# Nanobody substitutions against FlhE

The target is FlhE from Enterobacterales: MSKPYLAGLLLISPWALAASGSWSSESFGGTMTRGQQSVKSKPLQSPSPLPPGARATTVHWKIKTDGLTPSGLRIRLCNAARCVRLAGWAGEMPLPAGIAPEGPFRFEYHASEAGTLRSPVTILSNQLTVSYHSSH

The starting nanobody (both chains are numbered sequentially): QVQLVESGGGLVQAGGSLRLSCAASGFTSRINFMYWYRQAPGKEREWVAAINLKDGDTEYADSVKGRFTISRDNAKNTVYLQMNSLKPEDTAVYYCYVLVDRDYWGQGTQVTVSA

The predicted pose of the binder on its target:
Amino acid sequence: MSKPYLAGLLLISPWALAASGSWSSESFGGTMTRGQQSVKSKPLQSPSPLPPGARATTVHWKIKTDGLTPSGLRIRLCNAARCVRLAGWAGEMPLPAGIAPEGPFRFEYHASEAGTLRSPVTILSNQLTVSYHSSH
Amino acid sequence: QVQLVESGGGLVQAGGSLRLSCAASGFTSRINFMYWYRQAPGKEREWVAAINLKDGDTEYADSVKGRFTISRDNAKNTVYLQMNSLKPEDTAVYYCYVLVDRDYWGQGTQVTVSA
Repeated sequence: MSKPYLAGLLLISPWALAASGSWSSESFGGTMTRGQQSVKSKPLQSPSPLPPGARATTVHWKIKTDGLTPSGLRIRLCNAARCVRLAGWAGEMPLPAGIAPEGPFRFEYHASEAGTLRSPVTILSNQLTVSYHSSH
Repeated sequence: QVQLVESGGGLVQAGGSLRLSCAASGFTSRINFMYWYRQAPGKEREWVAAINLKDGDTEYADSVKGRFTISRDNAKNTVYLQMNSLKPEDTAVYYCYVLVDRDYWGQGTQVTVSA
């Protein structure tokens, strides 16, 4: 007599139900020569399509500069819809819900110092890593 | 480790042209950007041009836009700076620079533009 209940466990692969990943990109940031004017980087976006339903979780950034940090430096990371404020030339933070993870993103730089900066700042590169999660 | 070697400097008359080369060696697979800087006597080193080795995108300092062109040959791990319409103000030592986990500088190549 065979056992009437070998319930086959349906093994659902966790990665088939959820996907996590990240992408990284680098671009030129621009040159800050005047205060109270925004400088926008060239865009950064995922080099490949992301899984359907991917949502951003965190962002990491690293910005390389030449020149002194100006007074009242403000750094933002923006897509077409929204911006978030970044603290300093490098860091990590969670992204608000609803920000599309694939980009394009741009860094925006602003200094509160008025007029021509005493020391111009060249943003040699801005590196962005976006982490995401996709669950079905 | 990365090593950078510049070449192609020399003496040229105003209005002339030169082409500089920067060959990279060592752990070059991590190089994403290459930069040219220059330093004139008695002046601070200044950025001149940059190239993104992944997509070929370029940027230039205002003082050289339209006269200088940066380009790449990724198979040779080499970038070039084509300098046209040279002026005496372009006289400097030109340095190659790469941006990885830290700074790497070449030893420089002298460019002298005579009136």

All structures and outcomes here are computed predictions rather than measurements, and real binding may differ.

## L99Y

Problem: What happens when the binder's CDR3 residue Leu99 becomes tyrosine?

Solution: L99Y is predicted to be beneficial and becomes the parent. Both side chains lie against target Lys64, so the gain involves no new partner. An aromatic ring may offer a better surface for the lysine's long, positively charged side chain.

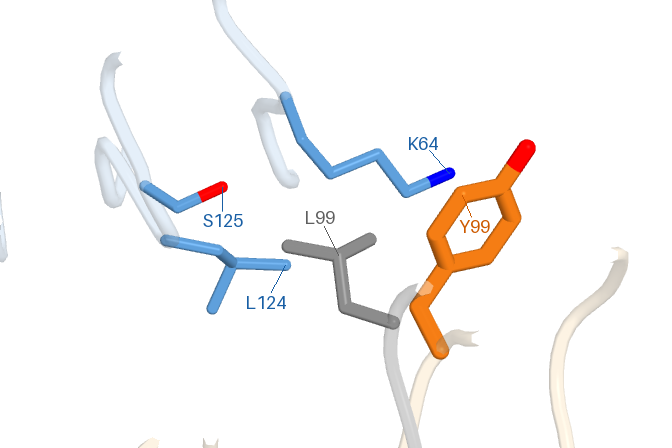
L99Y near target Lys64, Leu124 and Ser125, with the old side chain gray, the new one orange and target residues blue. These views use one predicted model apiece and draw its polar contacts as dashes; the description keeps to bonds found in a majority of the models.

## A50W

Problem: How does the binder fare with tryptophan replacing Ala50 in CDR2?

Solution: A50W is predicted to be severely damaging and is discarded. Alanine rests against target Phe28, whereas the mutant cannot be placed reliably on the target. There is probably too little room for an indole ring.

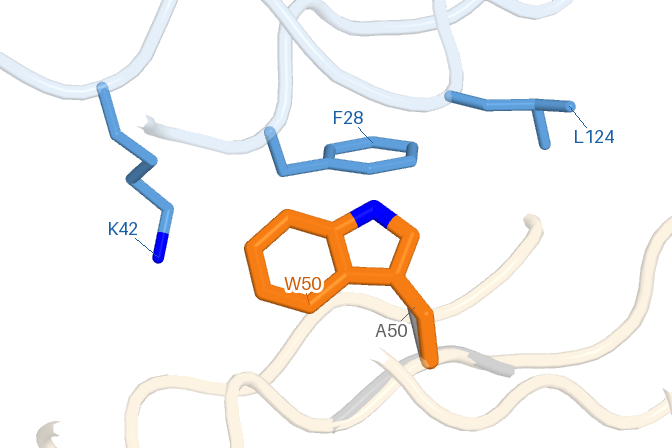
A50W laid onto the parent's pose, with target Phe28, Lys42 and Leu124.

## F33H

Problem: What follows from exchanging the binder's CDR1 residue Phe33 for histidine?

Solution: F33H is expected to reduce affinity, so Phe33 stays. In this parent, phenylalanine spans target Glu26, Ser27 and Ser125, while histidine keeps only Glu26. The smaller, more polar ring seems to cover this patch less well.

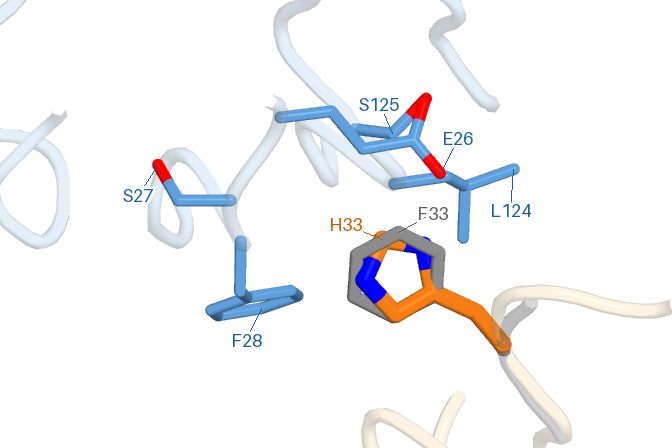
F33H with target Glu26, Ser27, Phe28 and Ser125.

## N32K

Problem: What does lysine do in place of Asn32 in the binder's CDR1?

Solution: Predicted affinity is higher with N32K, which joins L99Y in the parent. Asparagine forms a hydrogen bond to target Glu26. Lysine lies along that glutamate and forms a salt bridge with it, so charge pairing plausibly helps in this background.

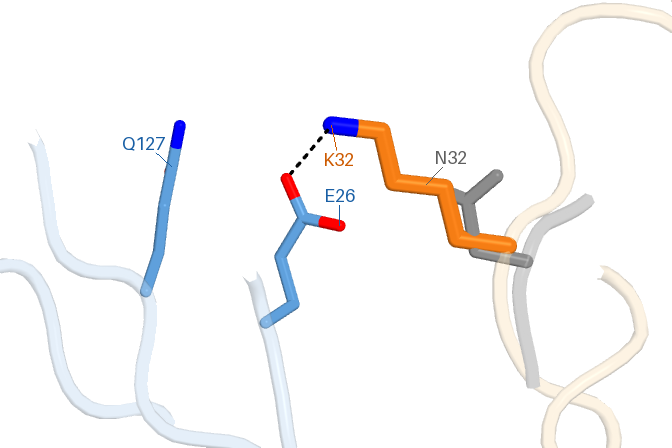
N32K with target Glu26 and Gln127.

## F33S

Problem: How does the new parent respond to serine at its CDR1 position 33?

Solution: F33S is computed to be unfavorable and is dropped. Phe33 now touches target Glu26, Ser27, Phe28 and Ser125, but serine reaches only Phe28. Binder Tyr35 picks up target Phe28, and binder Asp57 shifts its packing from there to target Lys42. These adjustments apparently cannot replace the ring.

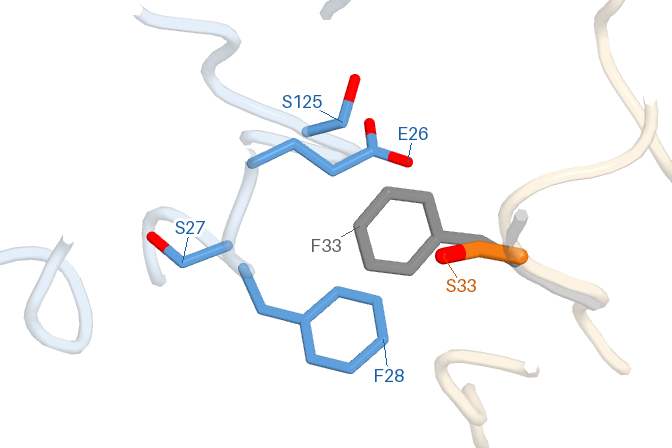
F33S with target Glu26, Ser27, Phe28 and Ser125.

## Y99I

Problem: What is the effect of branched, aliphatic isoleucine at the binder's CDR3 position 99?

Solution: Y99I is predicted to be deleterious, and the parent keeps tyrosine. Isoleucine still meets target Lys64, but the salt bridge between that lysine and binder Asp103 disappears. The ring may help hold the lysine where the aspartate can reach it.

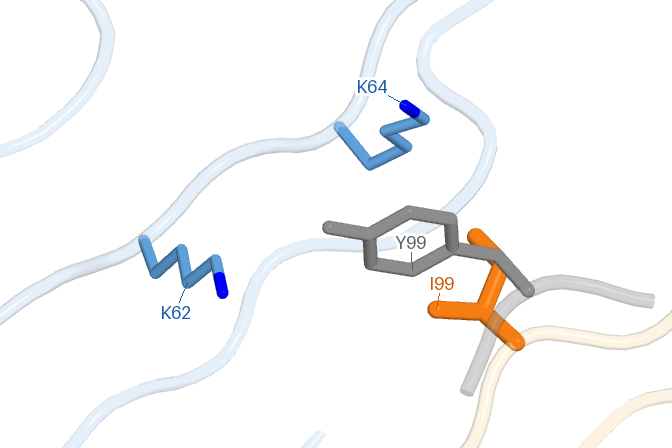
Y99I with target Lys62 and Lys64.

## A50G

Problem: What comes of removing the methyl group from Ala50 in the binder's CDR2?

Solution: A50G is predicted to be advantageous and is carried forward with L99Y+N32K. Glycine gives up most of alanine's contact with target Phe28. Elsewhere, binder Trp47 gains contact with target Leu124, and binder Asn52 forms a hydrogen bond to the backbone of target Glu26. Losing the methyl may let the surrounding surfaces settle closer together.

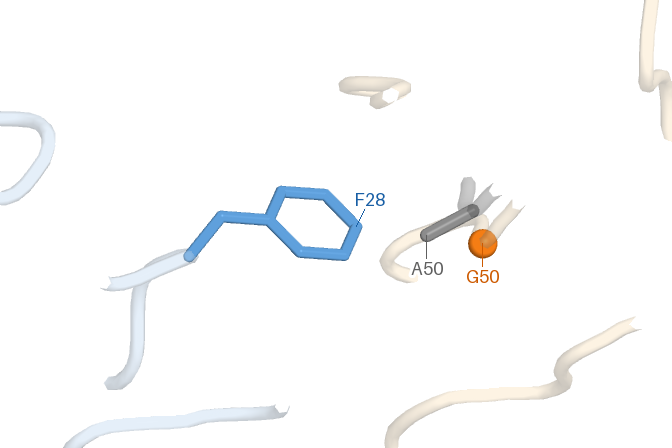
A50G with target Phe28.

## G50F

Problem: How does phenylalanine compare with glycine at the same binder position?

Solution: Predicted affinity is far lower with G50F, so Gly50 remains. Target Phe28, which glycine only grazes, now meets the new ring as well as binder Tyr35 and Trp47, and binder Tyr97 gains target Leu124. However, binder Lys32, Phe33 and Trp47 lose their packing against target Glu26, Phe28 and Leu124, respectively. Bulk here seems to disturb the wider fit, consistent with A50W.

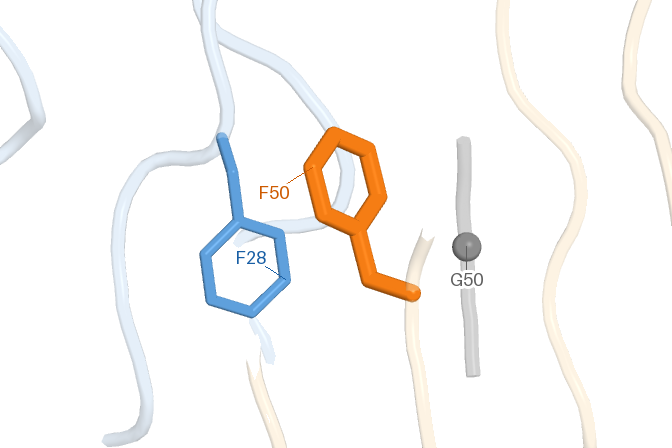
G50F with target Phe28.

## Y35D

Problem: What happens if Tyr35 in the binder's CDR1 becomes aspartate?

Solution: Y35D is computed to be highly unfavorable and is set aside. Tyrosine lies against target Leu124 and hydrogen-bonds to its backbone, while the mutant yields no dependable bound arrangement. A short, charged side chain probably cannot reach that backbone and is costly to bury beside a leucine.

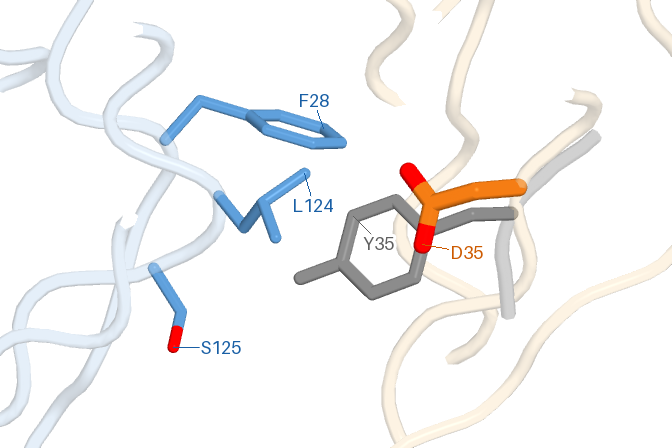
Y35D with target Phe28, Leu124 and Ser125.

## D103L

Problem: What results from replacing the binder's CDR3 residue Asp103 with nonpolar leucine?

Solution: D103L is expected to reduce affinity sharply and is not kept. The salt bridge to target Lys64 gives way to packing against target Asp66 and Leu124. Binder Arg45 pairs with that Asp66 and binder Tyr99 reaches Leu124, but binder Lys32 and Trp47 lose packing on target Glu26 and Leu124, respectively. The new contacts appear a poor exchange for the original charge pair and fit.

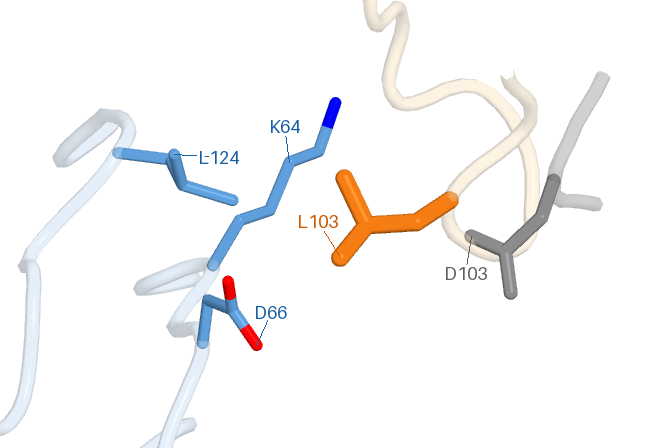
D103L with target Lys64, Asp66 and Leu124.

## Y35L

Problem: How does leucine perform at the binder's CDR1 position 35?

Solution: Y35L is predicted to be strongly deleterious, leaving the parent unchanged. Leucine touches target Leu124 and Phe28 but cannot make tyrosine's hydrogen bond. Binder Trp47, Asn52 and Asp57 also lose their respective contacts with target Leu124, Glu26 and Phe28. Hydrophobic contact alone seems insufficient here.

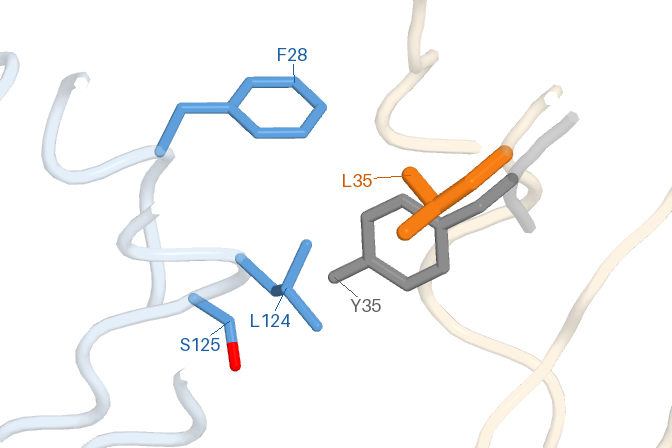
Y35L with target Phe28, Leu124 and Ser125.

## K54S

Problem: What changes when serine replaces Lys54 in the binder's CDR2?

Solution: K54S is predicted to be neutral and is not adopted. Lysine only brushes target Ser24, and serine has no consistent partner. Neither length nor charge appears to matter much at this peripheral position.

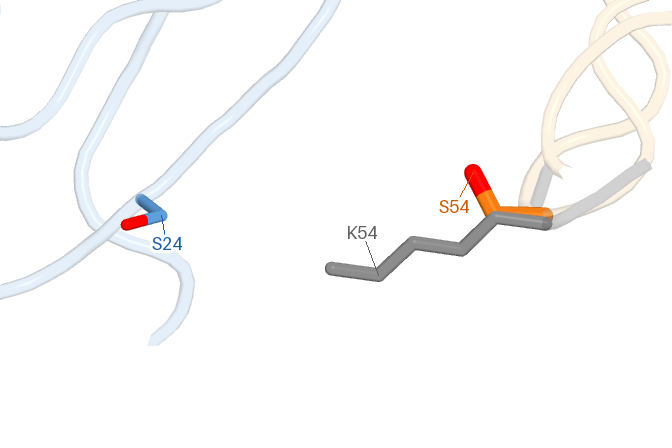
K54S with target Ser24.

## Y99H

Problem: How does histidine compare with Tyr99 in the binder's CDR3?

Solution: Y99H is predicted to be tolerated, with no clear gain, so tyrosine stays. Both rings rest against target Lys64. Since leucine and isoleucine each do worse than tyrosine, a flat aromatic face is the likely useful feature.

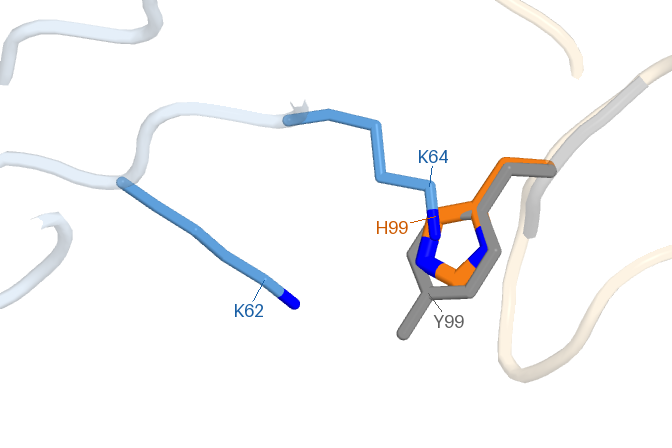
Y99H with target Lys62 and Lys64.

## Y35S

Problem: What does serine, another hydroxyl-bearing residue, do in place of the binder's CDR1 Tyr35?

Solution: Y35S is predicted to be very damaging and is rejected. Serine scarcely reaches target Leu124 and makes no hydrogen bond to its backbone. Binder Asn52 also loses its bond to target Glu26, and binder Asp57 its contact with target Phe28. The aspartate, leucine and serine mutants together suggest a need for both tyrosine's ring and the hydroxyl at its tip.

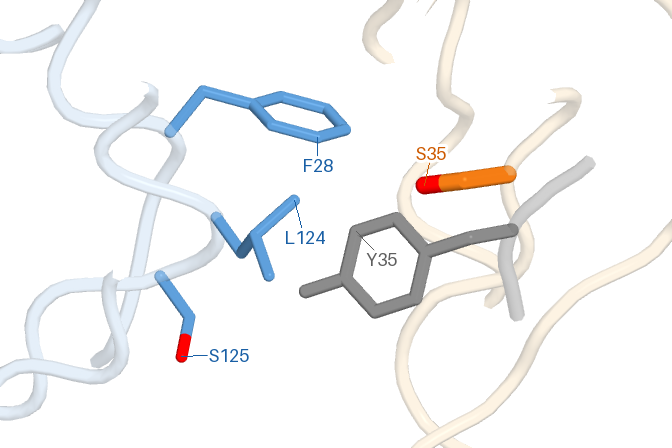
Y35S with target Phe28, Leu124 and Ser125.

## K32N

Problem: What happens when the binder's CDR1 position 32 returns to asparagine?

Solution: Predicted affinity is essentially unchanged by K32N, and the parent retains lysine. Asparagine replaces the salt bridge to target Glu26 with a hydrogen bond and, unlike earlier, also packs against it. Lysine's earlier advantage may therefore depend on the background, which now includes Gly50.

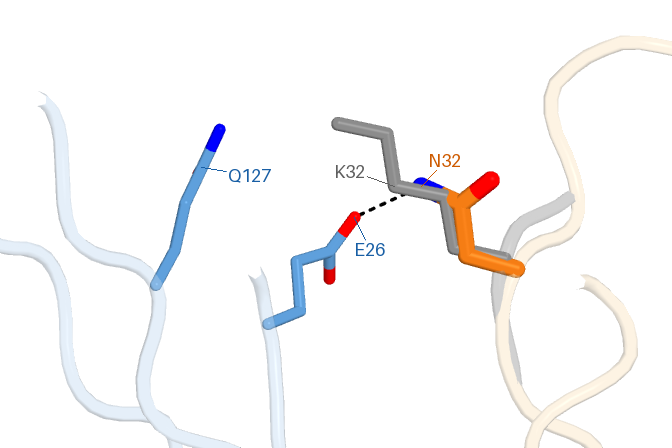
K32N with target Glu26 and Gln127.

## F33A

Problem: What is the effect of alanine at the binder's CDR1 position 33?

Solution: F33A is expected to reduce affinity greatly, so Phe33 is retained. The ring covers target Glu26, Ser27, Phe28 and Ser125, and with alanine the binder has no well-defined placement. As with histidine and serine, the likely cause is the loss of a broad nonpolar surface.

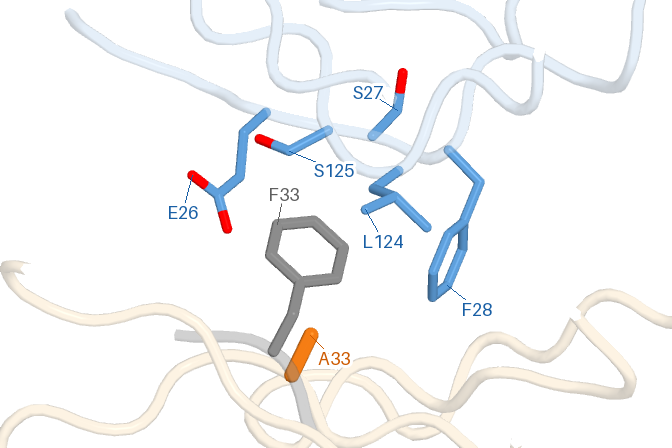
F33A with target Glu26, Ser27, Phe28 and Ser125.

## Y97M

Problem: How does flexible methionine fare in place of Tyr97 in the binder's CDR3?

Solution: Y97M is computed to be neutral and is not carried forward. Tyrosine makes only glancing contact with target Lys64 and Leu124, and methionine only with Leu124. There seems to be little interaction to lose.

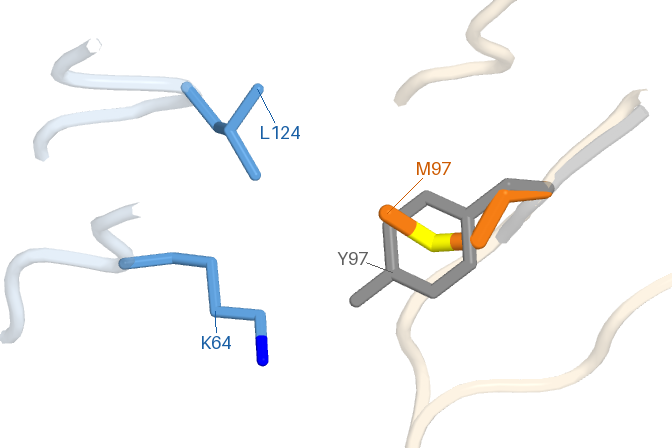
Y97M with target Lys64 and Leu124.

## Y97F

Problem: What follows from removing just the hydroxyl of binder Tyr97?

Solution: Y97F leaves predicted affinity about the same, and the parent stands. Phenylalanine skims target Lys64 and Leu124 as tyrosine does, suggesting that the hydroxyl contributes little.

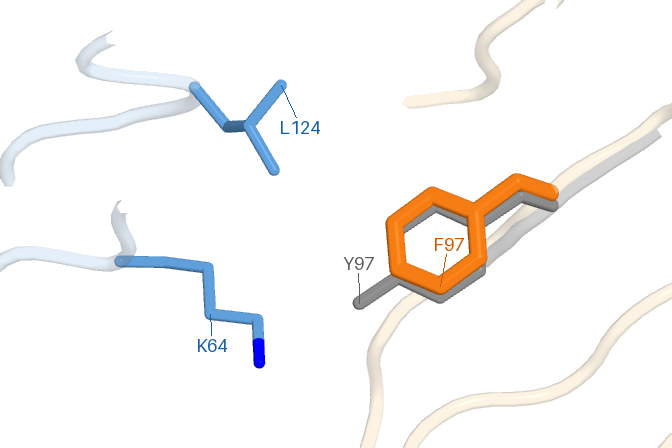
Y97F with target Lys64 and Leu124.

## N32K+A50G+L99Y

The best design overall carries N32K+A50G+L99Y. It is computed to be far more favorable than the starting nanobody, and its interface is predicted with confidence.

Its sequence is: QVQLVESGGGLVQAGGSLRLSCAASGFTSRIKFMYWYRQAPGKEREWVAGINLKDGDTEYADSVKGRFTISRDNAKNTVYLQMNSLKPEDTAVYYCYVYVDRDYWGQGTQVTVSA

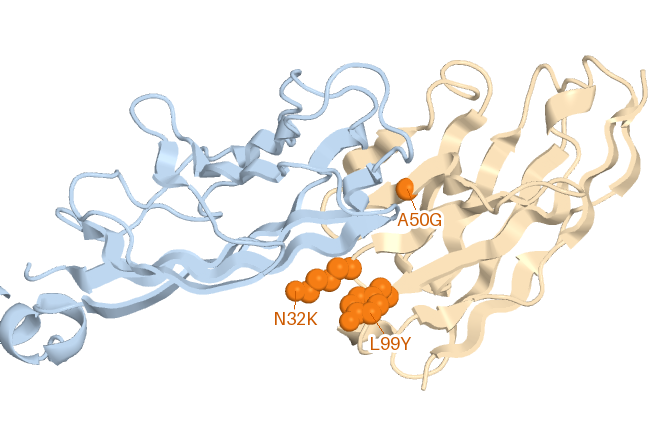
The final complex, with the target pale blue, the binder pale orange and the N32K+A50G+L99Y substitutions as orange spheres.

## What the predictions favor against FlhE

The predictions favor an aromatic core in the binder's CDR1: Phe33 spread over target Glu26, Ser27, Phe28 and Ser125, and Tyr35 both packing against target Leu124 and bonding to its backbone. Binder position 50, facing target Phe28, does best as glycine. Target Lys64 is best served by a ring at binder position 99, tyrosine or histidine, together with the negative charge of binder Asp103.

Target Glu26 accepts either lysine or asparagine at binder position 32 in the final background. Other modelled contacts remain untested by substitution: binder Tyr37 with target Asp66, binder Trp47 with target Thr122 and Leu124, binder Asn52 with the backbone of target Glu26, and binder Asp57, Glu59 and the Thr58 backbone with target Lys42. Binder positions 54 and 97 tolerate the changes tried.

The predictions argue against bulky aromatics at binder position 50, smaller replacements for Phe33 or Tyr35, aliphatic side chains at 99, and trading the charge of Asp103 for hydrophobic contact.